Two Helices on a Winged Helix-Turn-Helix Regulator: Mutations in a 68-Residue Minibinder

The surface that the binder covers on its target, a winged helix-turn-helix transcriptional regulator from Roseibium, combines a positively charged loop region, a strand edge and an acidic helix. The loop residues include Asn49, Pro50, Gly51 and Lys52, next to Arg47 and Asn48 at a helix end; the strands contribute Gln84, Ser93, Arg95 and Leu96; the helix presents Pro98, Ala101, Thr102, Glu105 and Glu106. No protein described here has been made or tested: the structures are computed, and so is every effect on binding.

Target sequence: MPEQHDFSLCMLKNVRNAARAISRRYNAFIHHLGLTGAQFTVLILVRNNPGKTTSDLAATALLERTTLVRNLAVLERMELLKSQPLKKGIGKSHRLTPKGATLLEEALPLWEEAQADLKEKMGEDSFLDTIKALQALSKL

Starting binder sequence: PSEEGLSPETRERIERLRRIARELLDIWVGLLRYERRYGPSGETRRLKEEAEALYAETGRRIEELQAQ

Folding the sequences together gives this model.
């Protein structure tokens, strides 16, 4: 019988390894625009949720708040979004700038190339099954 | 302050403004695509400026409603 743990089937290890590998692939497609894949994802989030607070954005995307705050700050410094302190309470709301909308328009076809490349490498069925499994895992 | 603390009526007004803001960004991008194909003009620049101003106004209105 087993004499030691088989970490090849560790869910946490495999998800972390896959996340790093996928990030490298997507970053390679979008890098020349000065964006990471994570930053691209945050731009989409803000574009689709104009004026939402940091807390509401984090809840919408199921993102860790500290990581989101850091990415929002970088994107504001790049003038790709505008962050406004709330009139009441602590925190900020966010919306895309025209510069941010322009960069996002340039980035979308590159992101689609990254999607197509990954789908080609995995095969369409494996790609879709993997997405479904990851989505189900995220809802636990 | 989370929007969960706002009345359902205020949240609905905010969501309507969000839809308008997204539509204004779509118009902005559409004008940008048009300019890339046919060249910028005084009229396309004016229309982009107008869409941008309305977009900023939706942002200000959402901020006002969030403060209620």
């Amino acid at each position: 019988m087993p004499e030691q743990h088989d970490f090849s089937l560790c869910m946490l290890k495999n998800v972390r390894n896959a996340a790093r590998a996928i990030s490298r692939r997507y970053n390679a497609f979008i890098h020349h625009l000065g964006l990471t894949g994570a930053q691209f994802t945050v731009l989409i989030l803000v574009r689709n949720n104009p004026g939402k607070t940091t807390s509401d954005l984090a809840a919408t995307a199921l993102l860790e708040r500290t990581t989101l705050v850091r990415n929002l700050a970088v994107l504001e410094r790049m003038e790709l979004l505008k962050s406004q302190p709330l009139k009441k309470g602590i925190g900020k709301s966010h919306r895309l700038t025209p510069k941010g909308a322009t960069l996002l328009e340039e980035a979308l076809p590159l992101w689609e190339e990254a999607q197509a490349d990954l789908k080609e490498k995995m095969g369409e069925d494996s790609f879709l099954d993997t997405i479904k499994a990851l989505q189900a895992l995220s809802k636990l | 302050p989370s929007e969960e603390g706002l009345s359902p009526e205020t949240r609905e007004r905010i969501e309507r403004l969000r839809r308008i803001a997204r539509e204004l960004l779509d118009i902005w991008v559409g004008l940008l695509r048009y300019e890339r194909r046919y060249g910028p003009s005084g009229e396309t620049r004016r229309l982009k400026e107008e869409a941008e101003a309305l977009y900023a106004e939706t942002g200000r209105r959402i901020e006002e409603l969030q403060a209620q």

The binder lays two helices on this surface. On helix 1, Arg18, Ala21 and Arg22 meet the loop around Pro50, Asp26 forms a salt bridge with the target's Arg47, and Leu25 packs on Leu96. Further along, Trp28, Val29 and Leu32 pack on the target's helix, where Arg33 and Arg36 pair with Glu105 and Glu106. On helix 2, Tyr55 packs on Arg95 and Leu96, while Glu63, Gln66 and Ala67 reach Gln84, Gly51 and Lys87. Each trial below mutates the best design so far, called the parent, which at first is the starting binder.

Trial 1 combines Asp26Ser/Tyr55Gln, and the pair is predicted to destabilize the complex strongly; the parent stays. In the parent, Asp26 holds Arg47 by a salt bridge, and Tyr55 packs on Arg95 and Leu96 and hydrogen-bonds to the backbone of Leu96. The mutant has no reliable modelled pose. Serine has no charge to offer Arg47 and glutamine has no aromatic ring, which may both matter, but the trial cannot separate them.

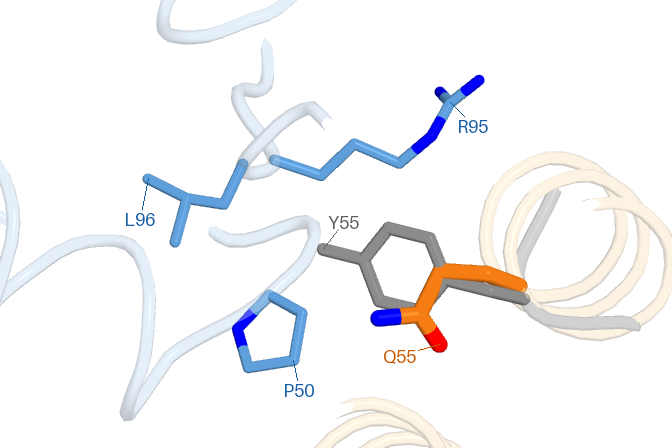
Tyr55Gln on the binder, laid onto the parent's pose, with the old side chain in gray, the new one in orange and the target's Pro50, Arg95 and Leu96 in blue. Only one of the repeated predictions is pictured each time, with dashes for its possible hydrogen bonds; the text goes by what most predictions agree on, which may be fewer bonds.

Trial 2 tests Arg22Leu in helix 1, which underperforms in silico by a wide margin, so the parent is kept. Arg22 packs on the target's Asn48 and Pro50 and hydrogen-bonds to the backbone of Asn48. Leu22 keeps the packing but, being nonpolar, cannot keep the hydrogen bond, a likely reason for the loss. Tyr55 also gives up its packing on Leu96.

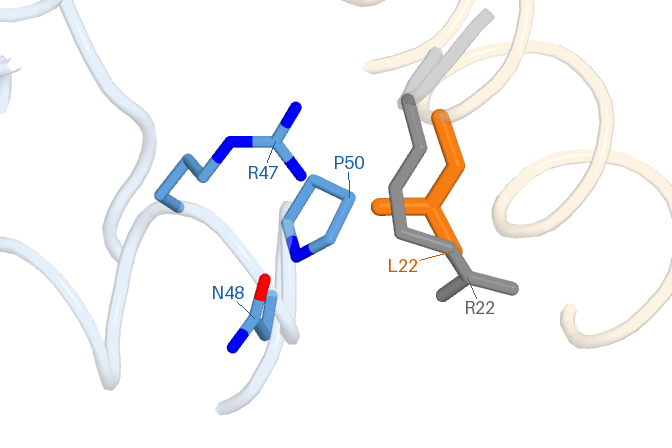
Arg22Leu on the binder beside the target's Arg47, Asn48 and Pro50.

Trial 3 places a long, charged side chain on helix 2 with Gly59Arg. It is predicted to diminish binding severely, and the parent remains. Gly59 makes only slight contact with the target's Arg95, and with arginine the model finds no dependable pose. Bringing positive charge towards Arg95 probably causes repulsion.

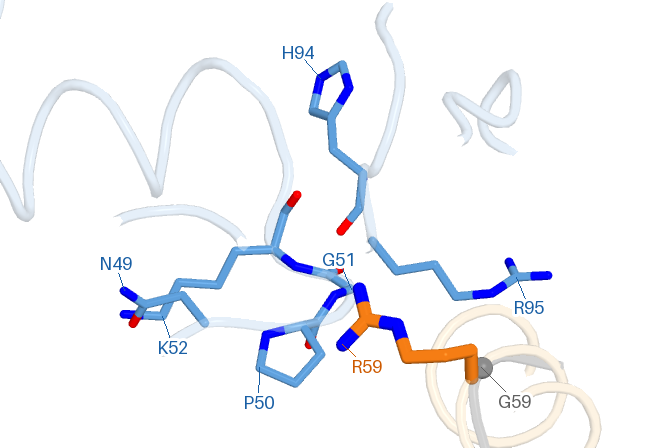
Gly59Arg on the binder, laid onto the parent's pose, near the target's Asn49, Pro50, Gly51, Lys52, His94 and Arg95.

Trial 4 joins Arg36Leu/Tyr55Leu, and this double mutant is predicted to destabilize the complex by a large amount; the parent stands. Arg36 forms a salt bridge with Glu106 of the target, while Tyr55 covers Arg95 and Leu96. Neither replacement has a trustworthy placement. Leucine cannot pair with an acid, which may explain part of the loss, though the two changes remain entangled.

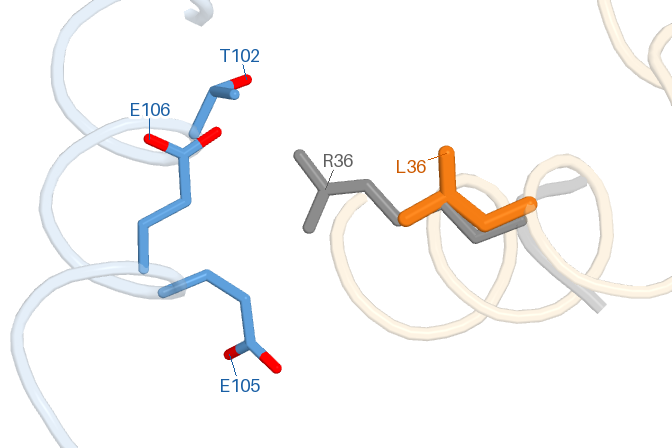
Arg36Leu on the binder, laid onto the parent's pose, facing the target's Thr102, Glu105 and Glu106.

Trial 5 makes the small change Ala56Gly on helix 2, and its predicted binding is essentially unchanged, so the parent is retained. Alanine touches the target's Arg95 only lightly, and so does glycine. With so little contact to lose, a neutral result is unsurprising.

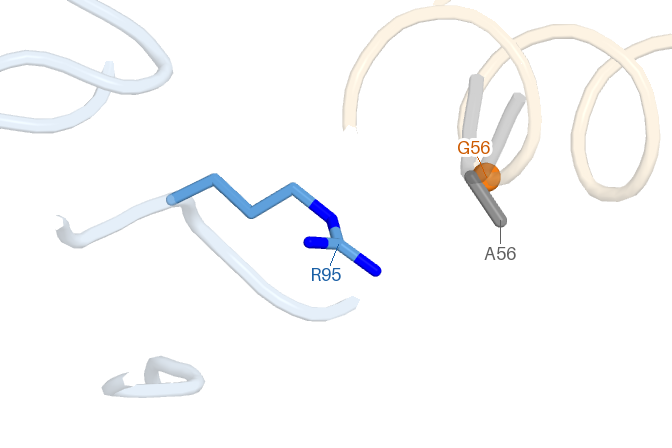
Ala56Gly on the binder near the target's Arg95.

Trial 6 pairs Arg22Asn/Leu25Phe on helix 1. The combination underperforms the parent heavily in silico and is dropped. The parent's Arg22 holds Asn48 and Pro50, and its Leu25 packs on Leu96; in the mutant, neither position has a credible modelled contact. Asparagine is shorter and phenylalanine bulkier, but this trial alone cannot say which change matters.

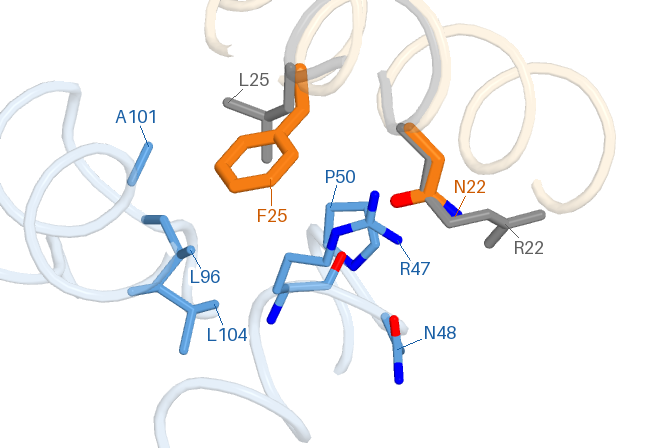
Arg22Asn and Leu25Phe on the binder, with the target's Arg47, Asn48, Pro50, Leu96, Ala101 and Leu104.

Trial 7 takes Arg22Asn alone, and it is predicted to diminish binding, clearly but less drastically than the pair; the parent stays in place. Asn22 still packs on Pro50 and gains a hydrogen bond to the target's Arg47, yet it loses both the packing on Asn48 and the hydrogen bond to that residue's backbone. Its shorter side chain probably cannot replace what arginine reaches.

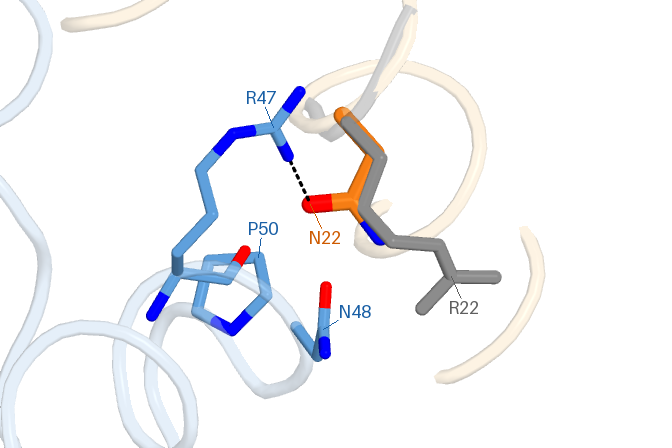
Arg22Asn on the binder beside the target's Arg47, Asn48 and Pro50.

Trial 8 takes the other half, Leu25Phe, which by itself is predicted to destabilize the complex strongly. The parent is unchanged. Leu25 packs on the target's Leu96, whereas no convincing pose emerges with phenylalanine. Both side chains are nonpolar, so the larger size of the ring is the likelier problem.

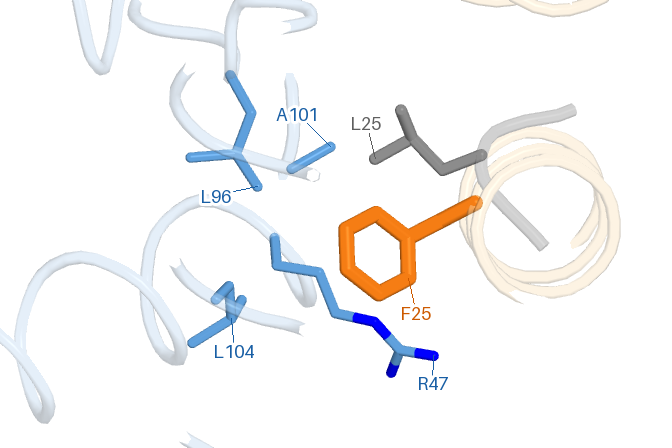
Leu25Phe on the binder near the target's Arg47, Leu96, Ala101 and Leu104.

Trial 9 combines Arg36Glu/Gln68His, and it falls far below the parent in silico, leaving the parent as it was. Arg36 has its salt bridge with Glu106, while Gln68, in the C-terminal loop, just grazes Lys88. The mutant's pose is not dependable. Glutamate at 36 would set negative charge against the target's acidic helix, a plausible cause, although the second mutation is not ruled out.

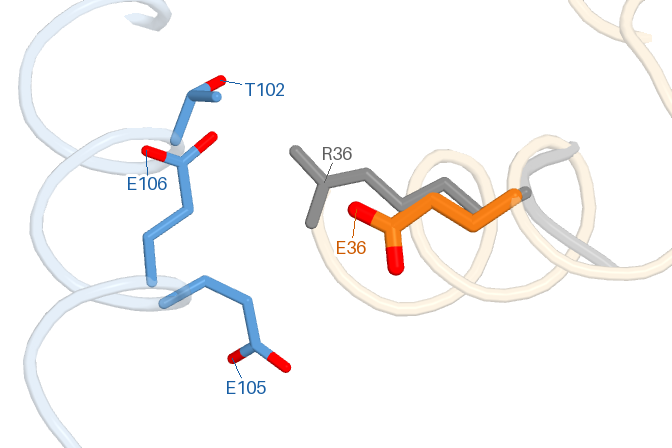
Arg36Glu on the binder, laid onto the parent's pose, facing the target's Thr102, Glu105 and Glu106.

Trial 10 changes only Tyr55Met, and the single mutation is predicted to diminish binding greatly; the parent holds. Tyrosine's packing on Arg95 and Leu96 and its hydrogen bond to the backbone of Leu96 give way to no lasting contact, while Trp28 gains packing on Ala101. Methionine is nonpolar but lacks both the ring and the hydroxyl, so greasiness alone seems insufficient here.

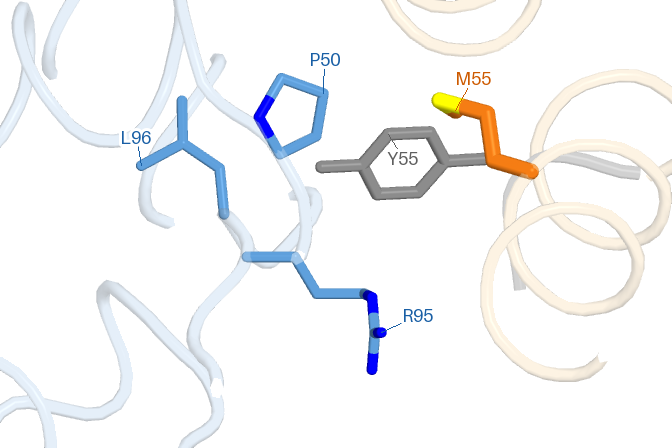
Tyr55Met on the binder near the target's Pro50, Arg95 and Leu96.

Trial 11 pairs Arg22Ala/Leu32Phe, which is predicted to destabilize the complex markedly, and the parent survives. Ala22 makes no stable contact in place of arginine's hold on Asn48 and Pro50, and Ala21 also loses Pro50. Phe32 still packs on Thr102, as leucine does, and Leu25 gains Ala101. Alanine's short side chain may account for much of the loss, but a cost from Phe32 cannot be excluded.

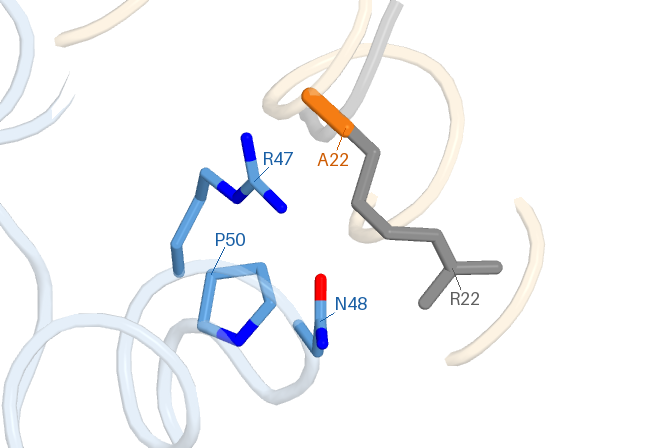
Arg22Ala on the binder beside the target's Arg47, Asn48 and Pro50.

Trial 12 joins two helix 2 mutations, Ala56Glu/Glu63Asp, and the pair is predicted to boost binding; it becomes the new parent. Where Ala56 only brushes Arg95, Glu56 forms salt bridges with Lys82 and Arg95. Glu63 packs on Gln84, whereas Asp63 hydrogen-bonds to Ser93 and forms a salt bridge with Arg95. Ile62 also gains packing on Gly51. Acidic groups suit these basic residues, but the gain belongs to the pair.

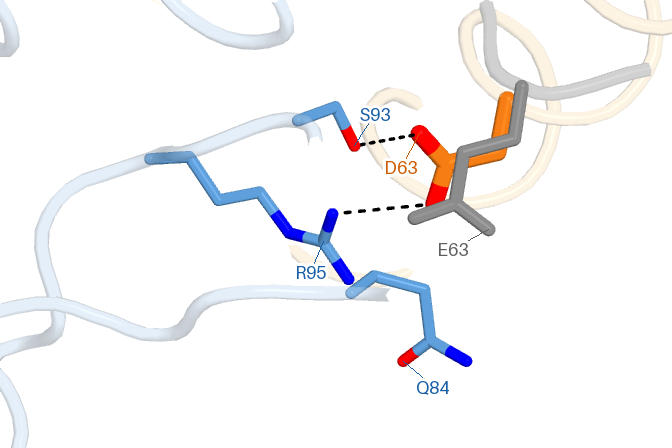
Glu63Asp on the binder near the target's Gln84, Ser93 and Arg95.

Trial 13 starts from that parent and introduces Asp63Pro, which is predicted to leave binding about the same, so the parent is kept. Pro63 packs on Lys87 but gives up the contacts with Ser93 and Arg95. Tyr55 loses Leu96, Glu56 loses Lys82 and Ile62 loses Gly51. The contacts do not explain why so many losses cost so little.

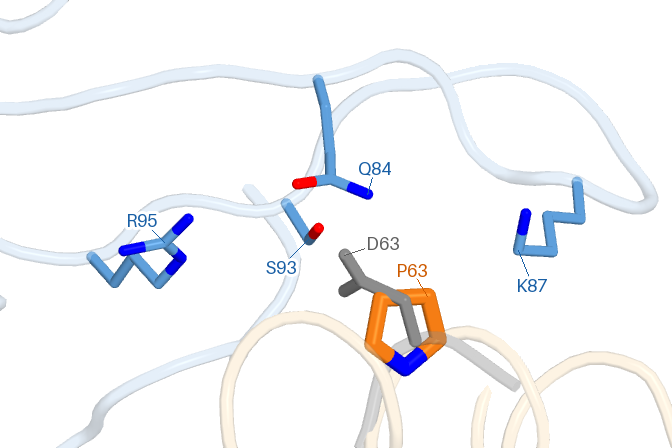
Asp63Pro on the binder near the target's Gln84, Lys87, Ser93 and Arg95.

Trial 14 repeats Arg22Asn in the newer parent, where it underperforms in silico by a large margin; the parent remains. Arg22 sits close to the like-charged Arg47 while holding Asn48 and Pro50. Asn22 removes that clash of charge and hydrogen-bonds to Arg47, but again loses Asn48. The lost contact with Asn48 seems to outweigh the relief.

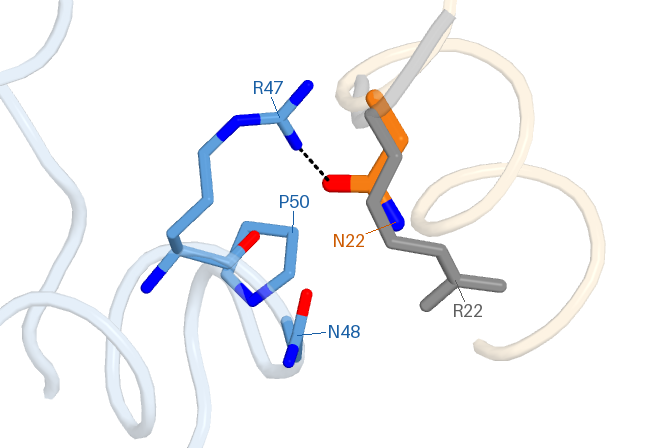
Arg22Asn on the binder, in the newer parent, beside the target's Arg47, Asn48 and Pro50.

Trial 15 puts Val29Tyr in the middle of helix 1 and is predicted to destabilize the complex severely, so the parent is not replaced. Tyr29 packs on Ala101 and Glu105, just as valine does. Around it, however, Arg36 switches its salt bridge from Glu106 to Glu105, Leu25 and Leu32 gain contacts, and Tyr55 loses Leu96. The larger side chain may be disturbing its neighbours.

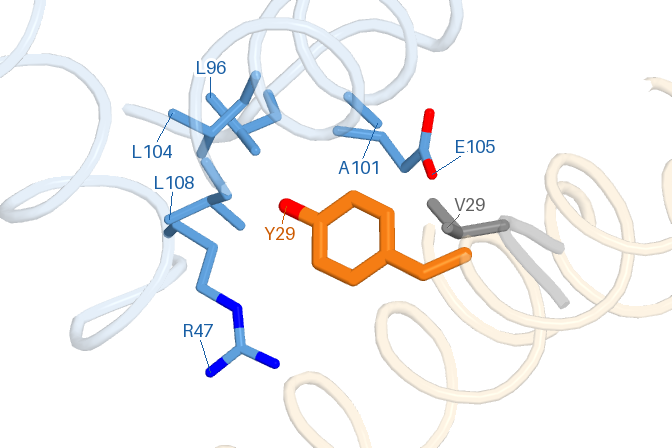
Val29Tyr on the binder, with the target's Arg47, Leu96, Ala101, Leu104, Glu105 and Leu108.

Trial 16 combines Arg18Met/Asp26Thr, and the two together are predicted to diminish binding strongly; the parent stays. Arg18 hydrogen-bonds to the backbones of Pro50 and Gly51 and packs on Pro50 and Lys52, but Met18 keeps only Lys52. Thr26 hydrogen-bonds to Arg47 where aspartate forms a salt bridge. Both mutations remove a charged group, and their costs cannot be told apart.

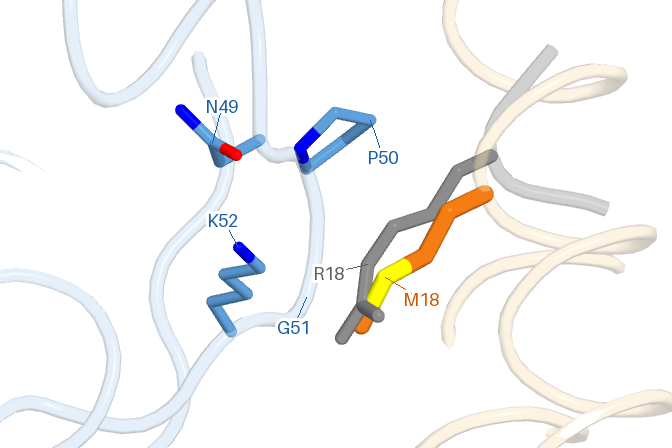
Arg18Met on the binder near the target's Asn49, Pro50, Gly51 and Lys52.

Trial 17 tests Gly59Glu/Ile62Met on helix 2, and the pair falls far short of the parent in silico, which is retained. Gly59 barely meets Arg95 and Ile62 packs on Gly51; the mutant yields no reliable pose. Glutamate's charge is opposite to that of Arg95, so simple attraction does not predict this result, and the contacts offer no explanation.

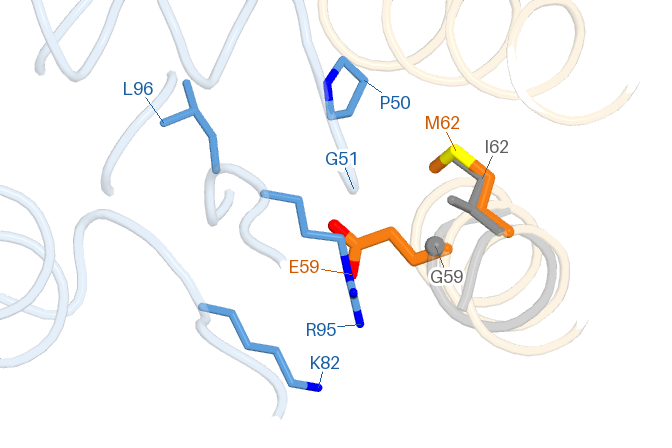
Gly59Glu and Ile62Met on the binder, laid onto the parent's pose, near the target's Pro50, Gly51, Lys82, Arg95 and Leu96.

Trial 18 returns to the same glycine with Gly59Ile, which outperforms the parent in silico and replaces it. Ile59 packs on Pro50 and Arg95, where glycine has almost no contact. Arg18 gains Asn49, Trp28 gains Ala101 and Arg33 adds packing on Glu105, while Tyr55 loses Leu96 and Glu56 loses Lys82. An uncharged, nonpolar side chain probably suits the surface beside Pro50.

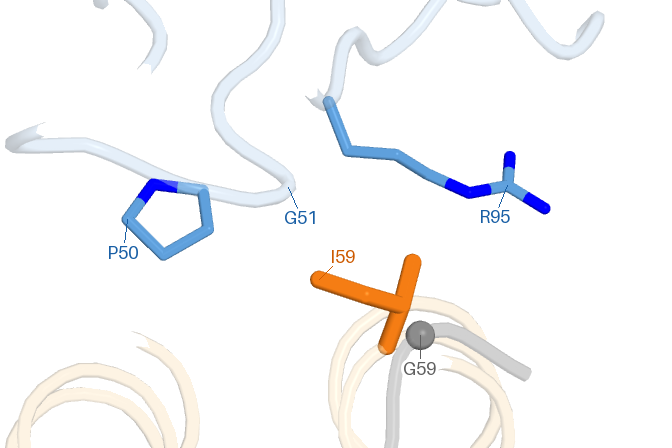
Gly59Ile on the binder near the target's Pro50, Gly51 and Arg95.

The best design overall is therefore the starting binder with Ala56Glu/Gly59Ile/Glu63Asp, predicted to bind better than the start and modelled with a confident interface.

Final binder sequence: PSEEGLSPETRERIERLRRIARELLDIWVGLLRYERRYGPSGETRRLKEEAEALYEETIRRIDELQAQ

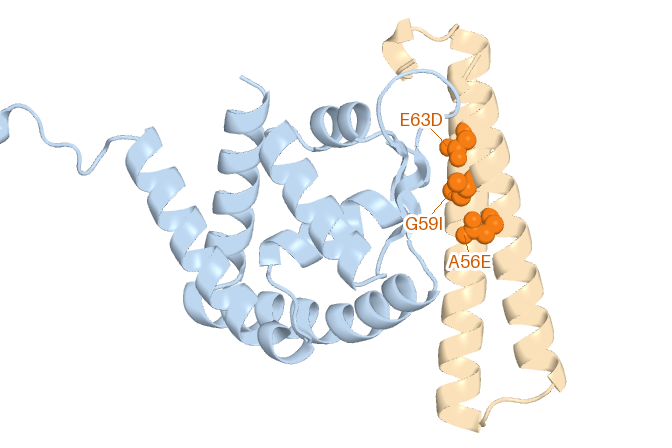
The whole final complex, with the target in pale blue, the binder in pale orange and the side chains that differ from the start as orange spheres.

Taken together, the predictions favor a binder that meets each part of this target with a different chemistry. At position 22, facing Asn48 and Pro50, they favor arginine: asparagine and leucine each do worse alone, and alanine does so alongside another mutation. Position 25, against Leu96, favors leucine over bulkier phenylalanine, and position 29, beside Ala101 and Glu105, favors valine over tyrosine. Position 55 favors tyrosine, which both packs and hydrogen-bonds at the strand; methionine fails alone, while glutamine and leucine fail only in pairs. At position 59, a nonpolar isoleucine is favored over glycine and arginine, with glutamate tested only beside a second change. An acid at position 56 can pair with Arg95, but its benefit is seen only together with Glu63Asp, and position 63 itself appears tolerant, since proline there changes little. Aspartate at 26 opposite Arg47, and arginines at 18 and 36 opposite the loop and Glu106, look worth keeping, although they are tested only in combinations. What the predictions advise against is shortening Arg22, crowding the middle of helix 1, or placing positive charge beside Arg95.